# Fitting a nanobody to a helical patch on a PqqA binding protein

This site on the PqqA binding protein from Acetobacteraceae mixes nonpolar side chains with acidic ones, across helices and the adjoining loops. A binder has to cover the greasy surface without stranding the charges and backbone groups beside it, which need water or a polar partner.

Target sequence: MSDAPVFVTESSVLAFARGYRLQHDRVRDVWLIQAPEKAFVTEGTAPHILRLVDGERSVGSLIDELARRFSAPREIIASDVLALLSDLTAKGVLRA

Starting nanobody (VHH, 112 residues): EVQLVESGGGLVQAGGSLRLSCVASGISIEDSTLAWYRQPPGNERDWVATIKDEKLLYADSVKGRFTVSRDNAKNTLYLQMNSLEPEDTATYYCWDFLGAIWGQGTLVTVSS

A model of the two together, with the target as the first chain:
């Protein structure tokens, strides 16, 4: 029904939406997205990306850090990071 | 769940060739950002090559010698390694940027 999908850009500054946060389960050593009713386990690269979402740094700065951390070509990972962040924003997990 | 399984490593003389395979499940190779990394003995993991859609990128150290390709029907990523040098000795990993857990890797040993 939404006519305008959320398009996150490299200039965007994102934070977790009200009622959502990233939580470290120290026993299992996994990162969870805590939602109001339940928690979601994050896998793969998602927790590395989400730990950099702080409401202060731009997505561009976040991508720069990930490229350095993974020794990855920035231009390639930028599109994947933007797609992931846009999806989570559209789902109401993140906000601009 | 995403799973990537590397194979095709082995012992090869300098100047030789090997073809590595990475079979994927739980993702579509066609829609993914996939990469090869390698970890030389006692060293940090290094990026080798990345494929996304029709864009291919290679590290300078392998450009012209290594070729990435994929077979979407088999959901398999390949790394063709030619003109191998002892410095190419490493455990090679395939990797999906967003969803993958690192696999076990496949060891390539290039003897002089």
């Amino acid at each position: 029904m939404s006519d305008a999908p959320v398009f996150v850009t490299e200039s965007s500054v994102l934070a977790f939406a009200r009622g959502y946060r990233l939580q470290h389960d120290r026993v299992r050593d996994v990162w969870l997205i805590q939602a109001p009713e339940k928690a979601f386990v994050t896998e793969g690269t998602a927790p590395h990306i989400l730990r950099l979402v702080d409401g202060e740094r731009s997505v561009g700065s976040l991508i720069d850090e990930l490229a350095r951390r993974f020794s990855a070509p920035r231009e390639i990972i930028a599109s994947d990071v933007l797609a992931l962040l846009s999806d989570l924003t559209a789902k109401g997990v993140l906000r601009a | 769940e995403v799973q990537l399984v590397e194979s095709g490593g082995g012992l090869v003389q300098a100047g030789g060739s090997l073809r590595l395979s990475c079979v994927a499940s739980g993702i579509s190779i066609e829609d993914s950002t996939l990469a090869w990394y390698r970890q030389p003995p006692g060293n940090e993991r290094d990026w080798v090559a990345t494929i996304k859609d029709e864009k291919l990128l290679y590290a300078d150290s392998v450009k012209g010698r290594f070729t990435v390709s994929r077979d979407n029907a088999k959901n398999t990523l390949y790394l063709q390694m030619n003109s191998l040098e002892p410095e190419d000795t490493a455990t090679y990993y395939c990797w999906d940027f967003l969803g993958a857990i690192w696999g076990q890797g496949t060891l390539v040993t290039v003897s002089s």

All structures and binding outcomes here are computational predictions, and none has been measured. Numbering is sequential along each chain and follows no antibody scheme.

In the starting model, the binder's CDR3 meets target Thr45 and Asp80 through Phe97 and Leu98. CDR2 covers target Ile76, while binder Thr33 and Lys52 give Asp80 a hydrogen bond and a salt bridge, respectively. Each trial is compared with the parent sequence, meaning the best design so far.

## Trial 1: F97L

The CDR3 substitution F97L comes out behind the starting design in the prediction. Binder Phe97 rests against target Thr45, Ile77, Asp80 and Val81, and its backbone hydrogen-bonds to Thr45. The leucine variant has no reliably modelled pose. Leucine is still nonpolar, but may be too small to replace the ring.

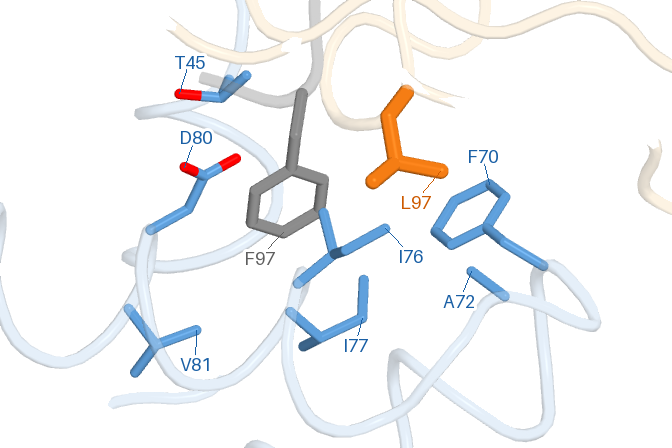
F97L, with the old side chain gray, the new one orange and target residues blue, including Thr45, Ile77, Asp80 and Val81. In every panel, a dashed line is a polar contact in that particular model; the description keeps to bonds found in a majority of the models.

## Trial 2: F97Y+L98H

Together, F97Y+L98H trail the parent sequence in the prediction. Binder Leu98 normally lies against target Asp80 and shares a backbone-to-backbone hydrogen bond with Thr45. The variant cannot be placed with confidence. Both substitutions add polar groups that could be costly to bury, but their effects cannot be separated.

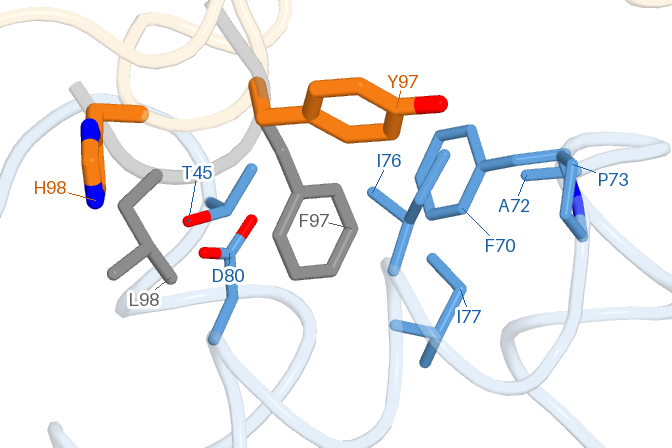
F97Y+L98H near target Thr45, Phe70, Ile77 and Asp80.

## Trial 3: L57Y

With L57Y in CDR2, the prediction puts the design behind its parent. Binder Leu57 sits on target Pro73 and Ile76, a nonpolar surface suited to an aliphatic side chain. Tyrosine's contacts are uncertain, though its long, rigid ring may fit poorly there.

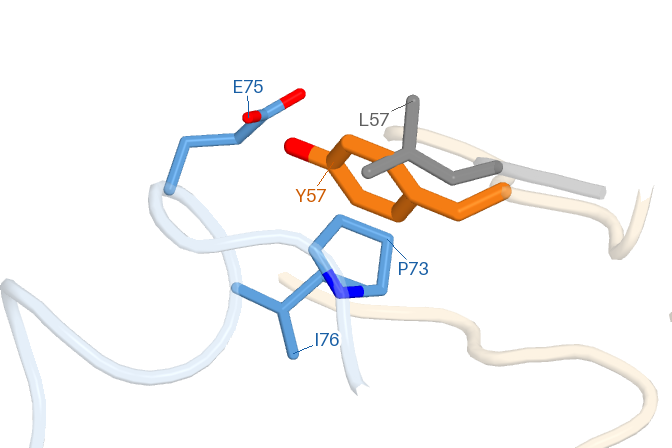
L57Y beside target Pro73, Glu75 and Ile76.

## Trial 4: G99H

G99H falls behind in the prediction, so the starting design remains the parent sequence. Binder Gly99, in CDR3, only grazes target Gly44, and no dependable arrangement emerges with histidine. A ring this near the target's backbone may crowd it or disturb the binder's loop.

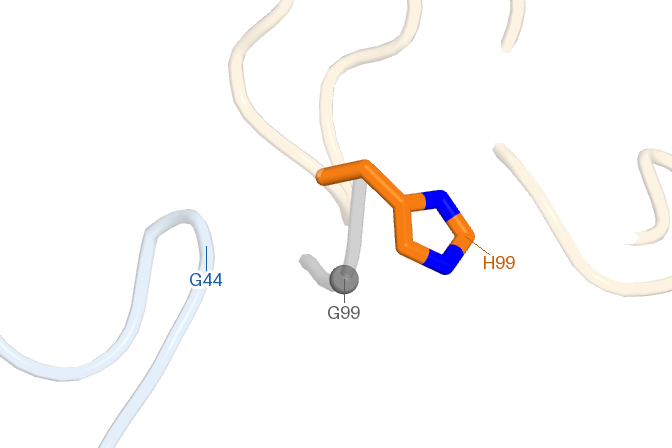
G99H opposite target Gly44.

## Trial 5: L98M

L98M comes out far ahead in the prediction and is carried forward. Like leucine, binder Met98 makes the backbone hydrogen bond with target Thr45 and lies against Asp80, but it also reaches Ile49. An unbranched, flexible side chain plausibly settles between these target helices more easily than a branched one. That general fit may matter more than the Ile49 contact itself.

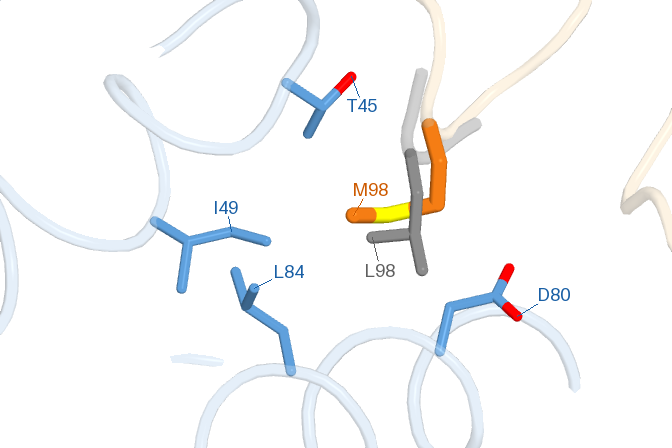
L98M among target Thr45, Ile49, Asp80 and Leu84.

## Trial 6: G99S

G99S finishes about level with the new parent sequence in the prediction and is not adopted. Binder Ser99 brushes target Thr45 as well as Gly44, while binder Met98 loses touch with target Ile49. A small side chain appears tolerable here, and the Ile49 contact seems dispensable.

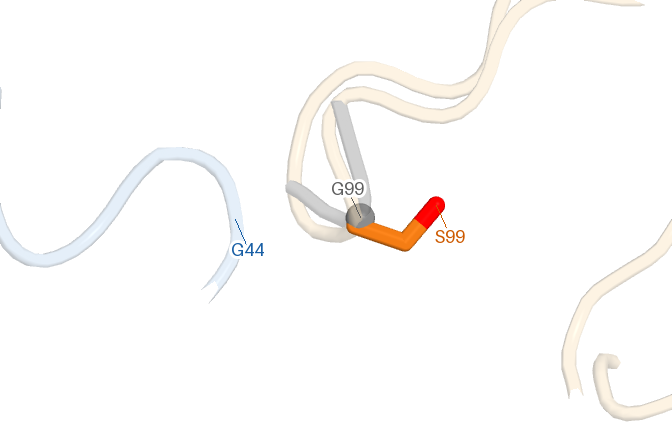
G99S next to target Gly44.

## Trial 7: K52Y+G99Y

The pair K52Y+G99Y lands far behind in the prediction. In the parent, binder Lys52 lies across target Ile76 and forms a salt bridge with Asp80, while binder Gly99 skims target Gly44. The variant has no trustworthy pose. Losing the positive charge at 52 could explain the result, as could adding bulk at 99.

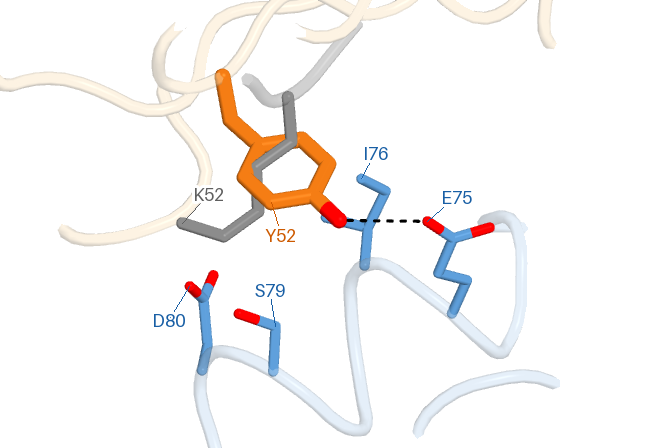
K52Y with target Glu75, Ile76, Ser79 and Asp80.

## Trial 8: L57V+F97L

The prediction places L57V+F97L far behind the parent sequence. In this parent, binder Leu57 covers target Pro73, Glu75 and Ile76, and binder Phe97 meets target Thr45, Phe70, Ile77 and Asp80. The new contacts are unresolved. Shrinking both side chains probably loosens the packing, though neither can be singled out.

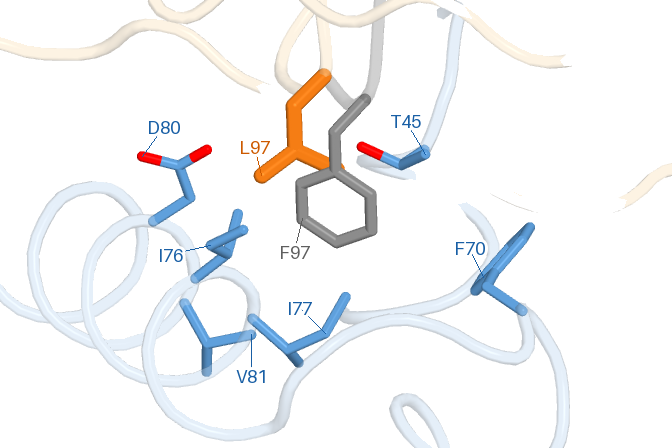
The F97L half of the pair, near target Thr45, Phe70, Ile77 and Asp80.

## Trial 9: M98Y

M98Y drops far behind in the prediction. Binder Met98 fits against target Ile49 and Asp80, whereas tyrosine yields no convincing complex. A rigid ring cannot bend as methionine does, and accommodating it might strain the backbone hydrogen bond to target Thr45.

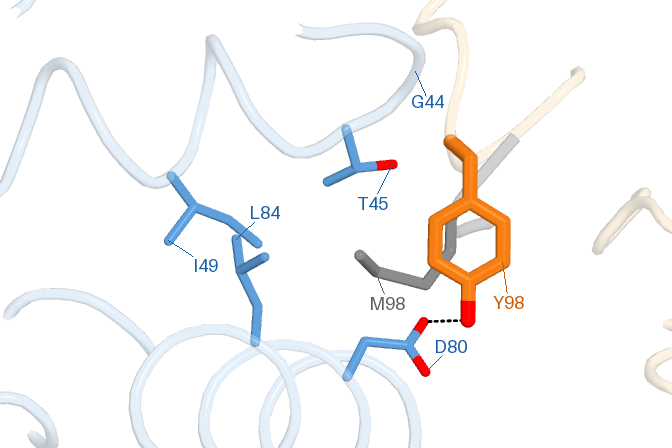
M98Y among target Gly44, Thr45, Ile49, Asp80 and Leu84.

## Trial 10: K55R+A100T

K55R+A100T comes out far behind in the prediction. Binder Lys55 in CDR2 touches target Ile76, and binder Ala100 in CDR3 touches target Gly44. Neither replacement can be located reliably. Arginine keeps the charge but has a broader tip, while threonine branches next to the backbone, and either change in shape could be responsible.

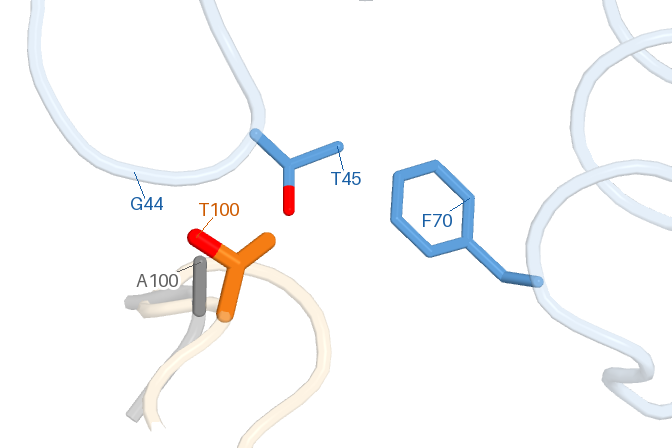
A100T near target Gly44, Thr45 and Phe70.

## Trial 11: F97L

Made alone on the Met98 parent, F97L ends far behind in the prediction. The ring's contacts with target Thr45, Phe70, Ile77 and Asp80 give way to an uncertain pose. Met98 apparently does not compensate for the smaller side chain, and F97L could by itself account for the result of trial 8.

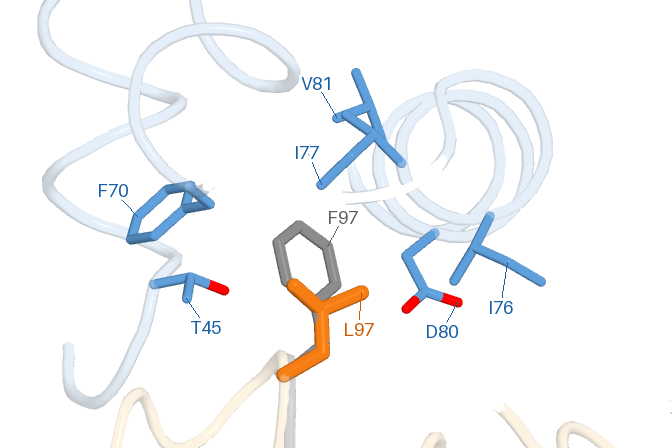
F97L surrounded by target Thr45, Phe70, Ile77, Asp80 and Val81.

## Trial 12: F97V

F97V leaves the design far behind its parent in the prediction. No well-defined complex is modelled. Valine is shorter than leucine and probably cannot span target Thr45, Phe70 and Ile77 as phenylalanine does, which suggests that hydrophobicity alone is insufficient.

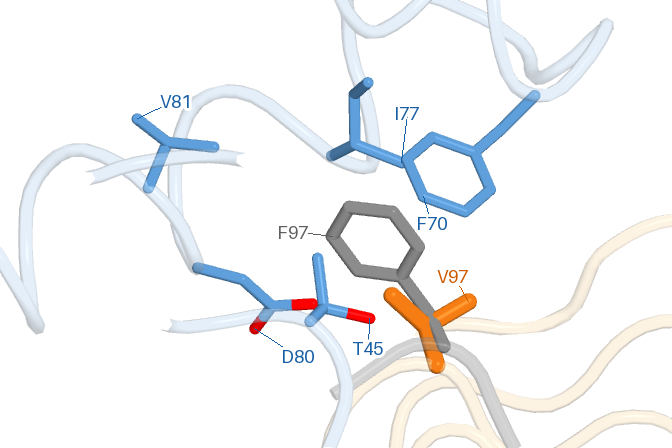
F97V laid onto the parent's pose, with target Thr45, Phe70, Ile77, Asp80 and Val81.

## Trial 13: F97N

For F97N, the prediction is far behind the parent sequence. The variant's placement is unreliable, but in the parent's pose asparagine would put a small polar amide beside target Phe70 and Ile77. It probably sacrifices both the ring's packing and its own hydrogen bonds to water.

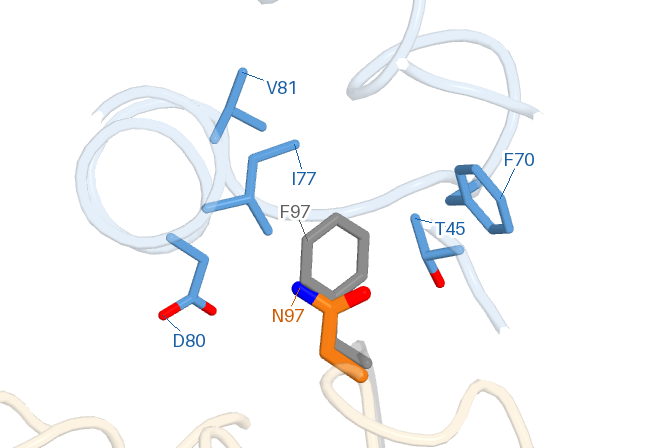
F97N superimposed on the parent's pose, with target Thr45, Phe70, Ile77, Asp80 and Val81.

## Trial 14: D31T+G99S

D31T+G99S moves ahead in the prediction, and both substitutions join Met98 in the parent sequence. Binder position 31, in CDR1, has no consistent target contact as either aspartate or threonine. Binder Ser99 adds a faint touch on target Thr45 to that on Gly44. Elsewhere, binder Tyr37 gains packing against target Ser71, and binder Met98 loses target Ile49.

Since G99S alone is level on the same parent, the gain points to D31T, by itself or in concert with serine. Removing a negative charge might help against an acidic site, but direct contacts do not explain the result.

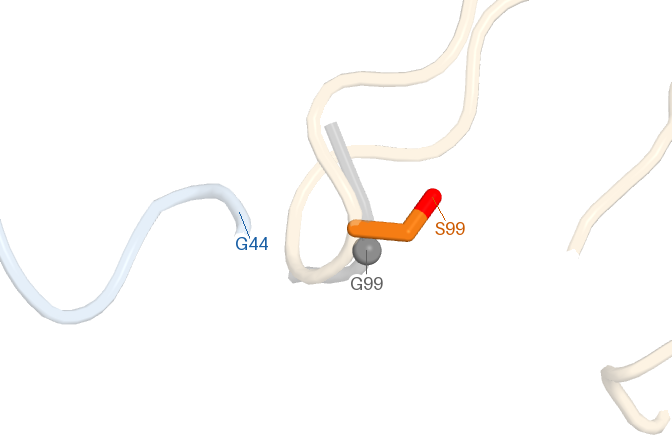
The G99S half of the pair, beside target Gly44.

## Trial 15: S99Y

S99Y falls far behind the updated parent sequence in the prediction. Binder Ser99 lightly touches target Gly44 and Thr45, while the tyrosine variant finds no credible pose. Taken with G99H, this suggests too little room for a ring.

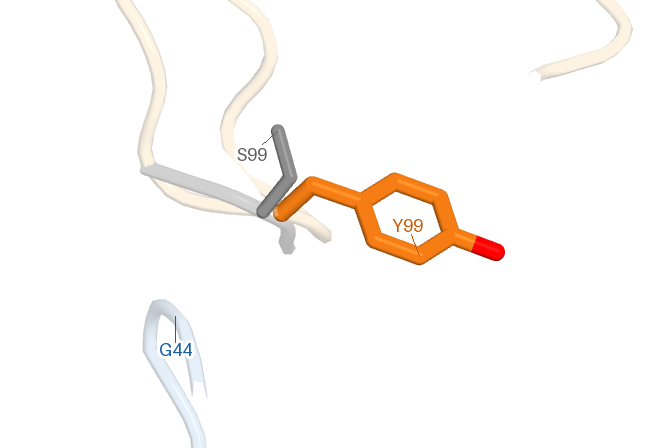
S99Y overlaid on the parent's pose near target Gly44.

## Trial 16: A100N

A100N comes out ahead in the prediction and is kept. Binder Asn100 rests against target Gly44 just as alanine does, so the contacts do not account for the gain. The amide may suit the loop's shape or its exposure to water.

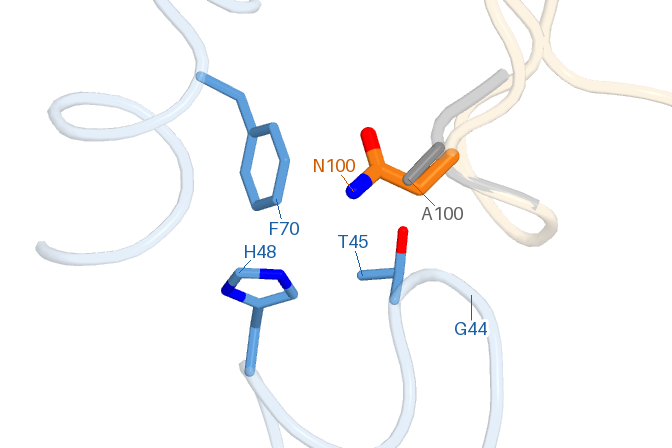
A100N with target Gly44, Thr45, His48 and Phe70.

## The resulting design

The best design carries D31T+L98M+G99S+A100N. It comes out far ahead of the start in the prediction, with a confidently modelled interface.

Final sequence: EVQLVESGGGLVQAGGSLRLSCVASGISIETSTLAWYRQPPGNERDWVATIKDEKLLYADSVKGRFTVSRDNAKNTLYLQMNSLEPEDTATYYCWDFMSNIWGQGTLVTVSS

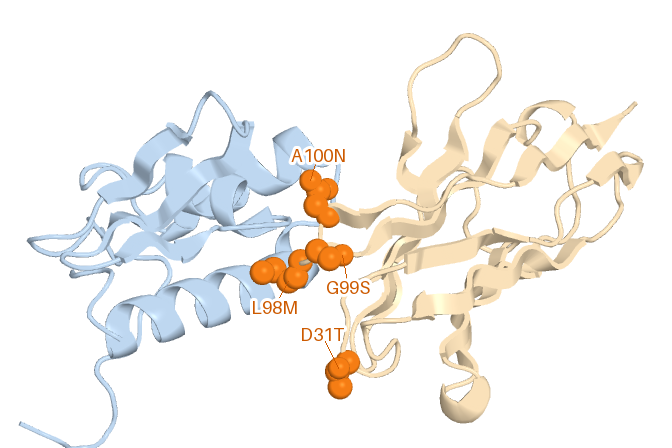
The whole final complex, with the target pale blue, the binder pale orange and the side chains changed by D31T+L98M+G99S+A100N as orange spheres.

## What this target wants from a binder

The predictions favor a CDR3 built around Phe97 and Met98, both hydrogen-bonded through their backbones to target Thr45. Position 97 appears to need a nonpolar aromatic ring to cover target Phe70, Ile77 and Val81, since leucine, valine and asparagine all fall behind. At binder position 98, flexible methionine does much better than leucine or tyrosine.

Around this core, binder Thr33 and Lys52 supply polar partners for target Asp80. Binder Trp47, Thr50 and Leu57 together cover target Pro73 and Ile76. Binder Trp95 lies against target Phe70, and binder Tyr37 hydrogen-bonds to the target backbone at Phe70 and Ser71. Of these supporting positions, only 57 is tested alone, with leucine favored over tyrosine.

At the binder's edges, the predictions favor glycine or serine at 99, asparagine at 100, and threonine at 31, which is tested only alongside Ser99. They argue against shrinking residue 97 or placing rings at 57, 98 or 99, and more tentatively against giving up the positive charge that faces target Asp80.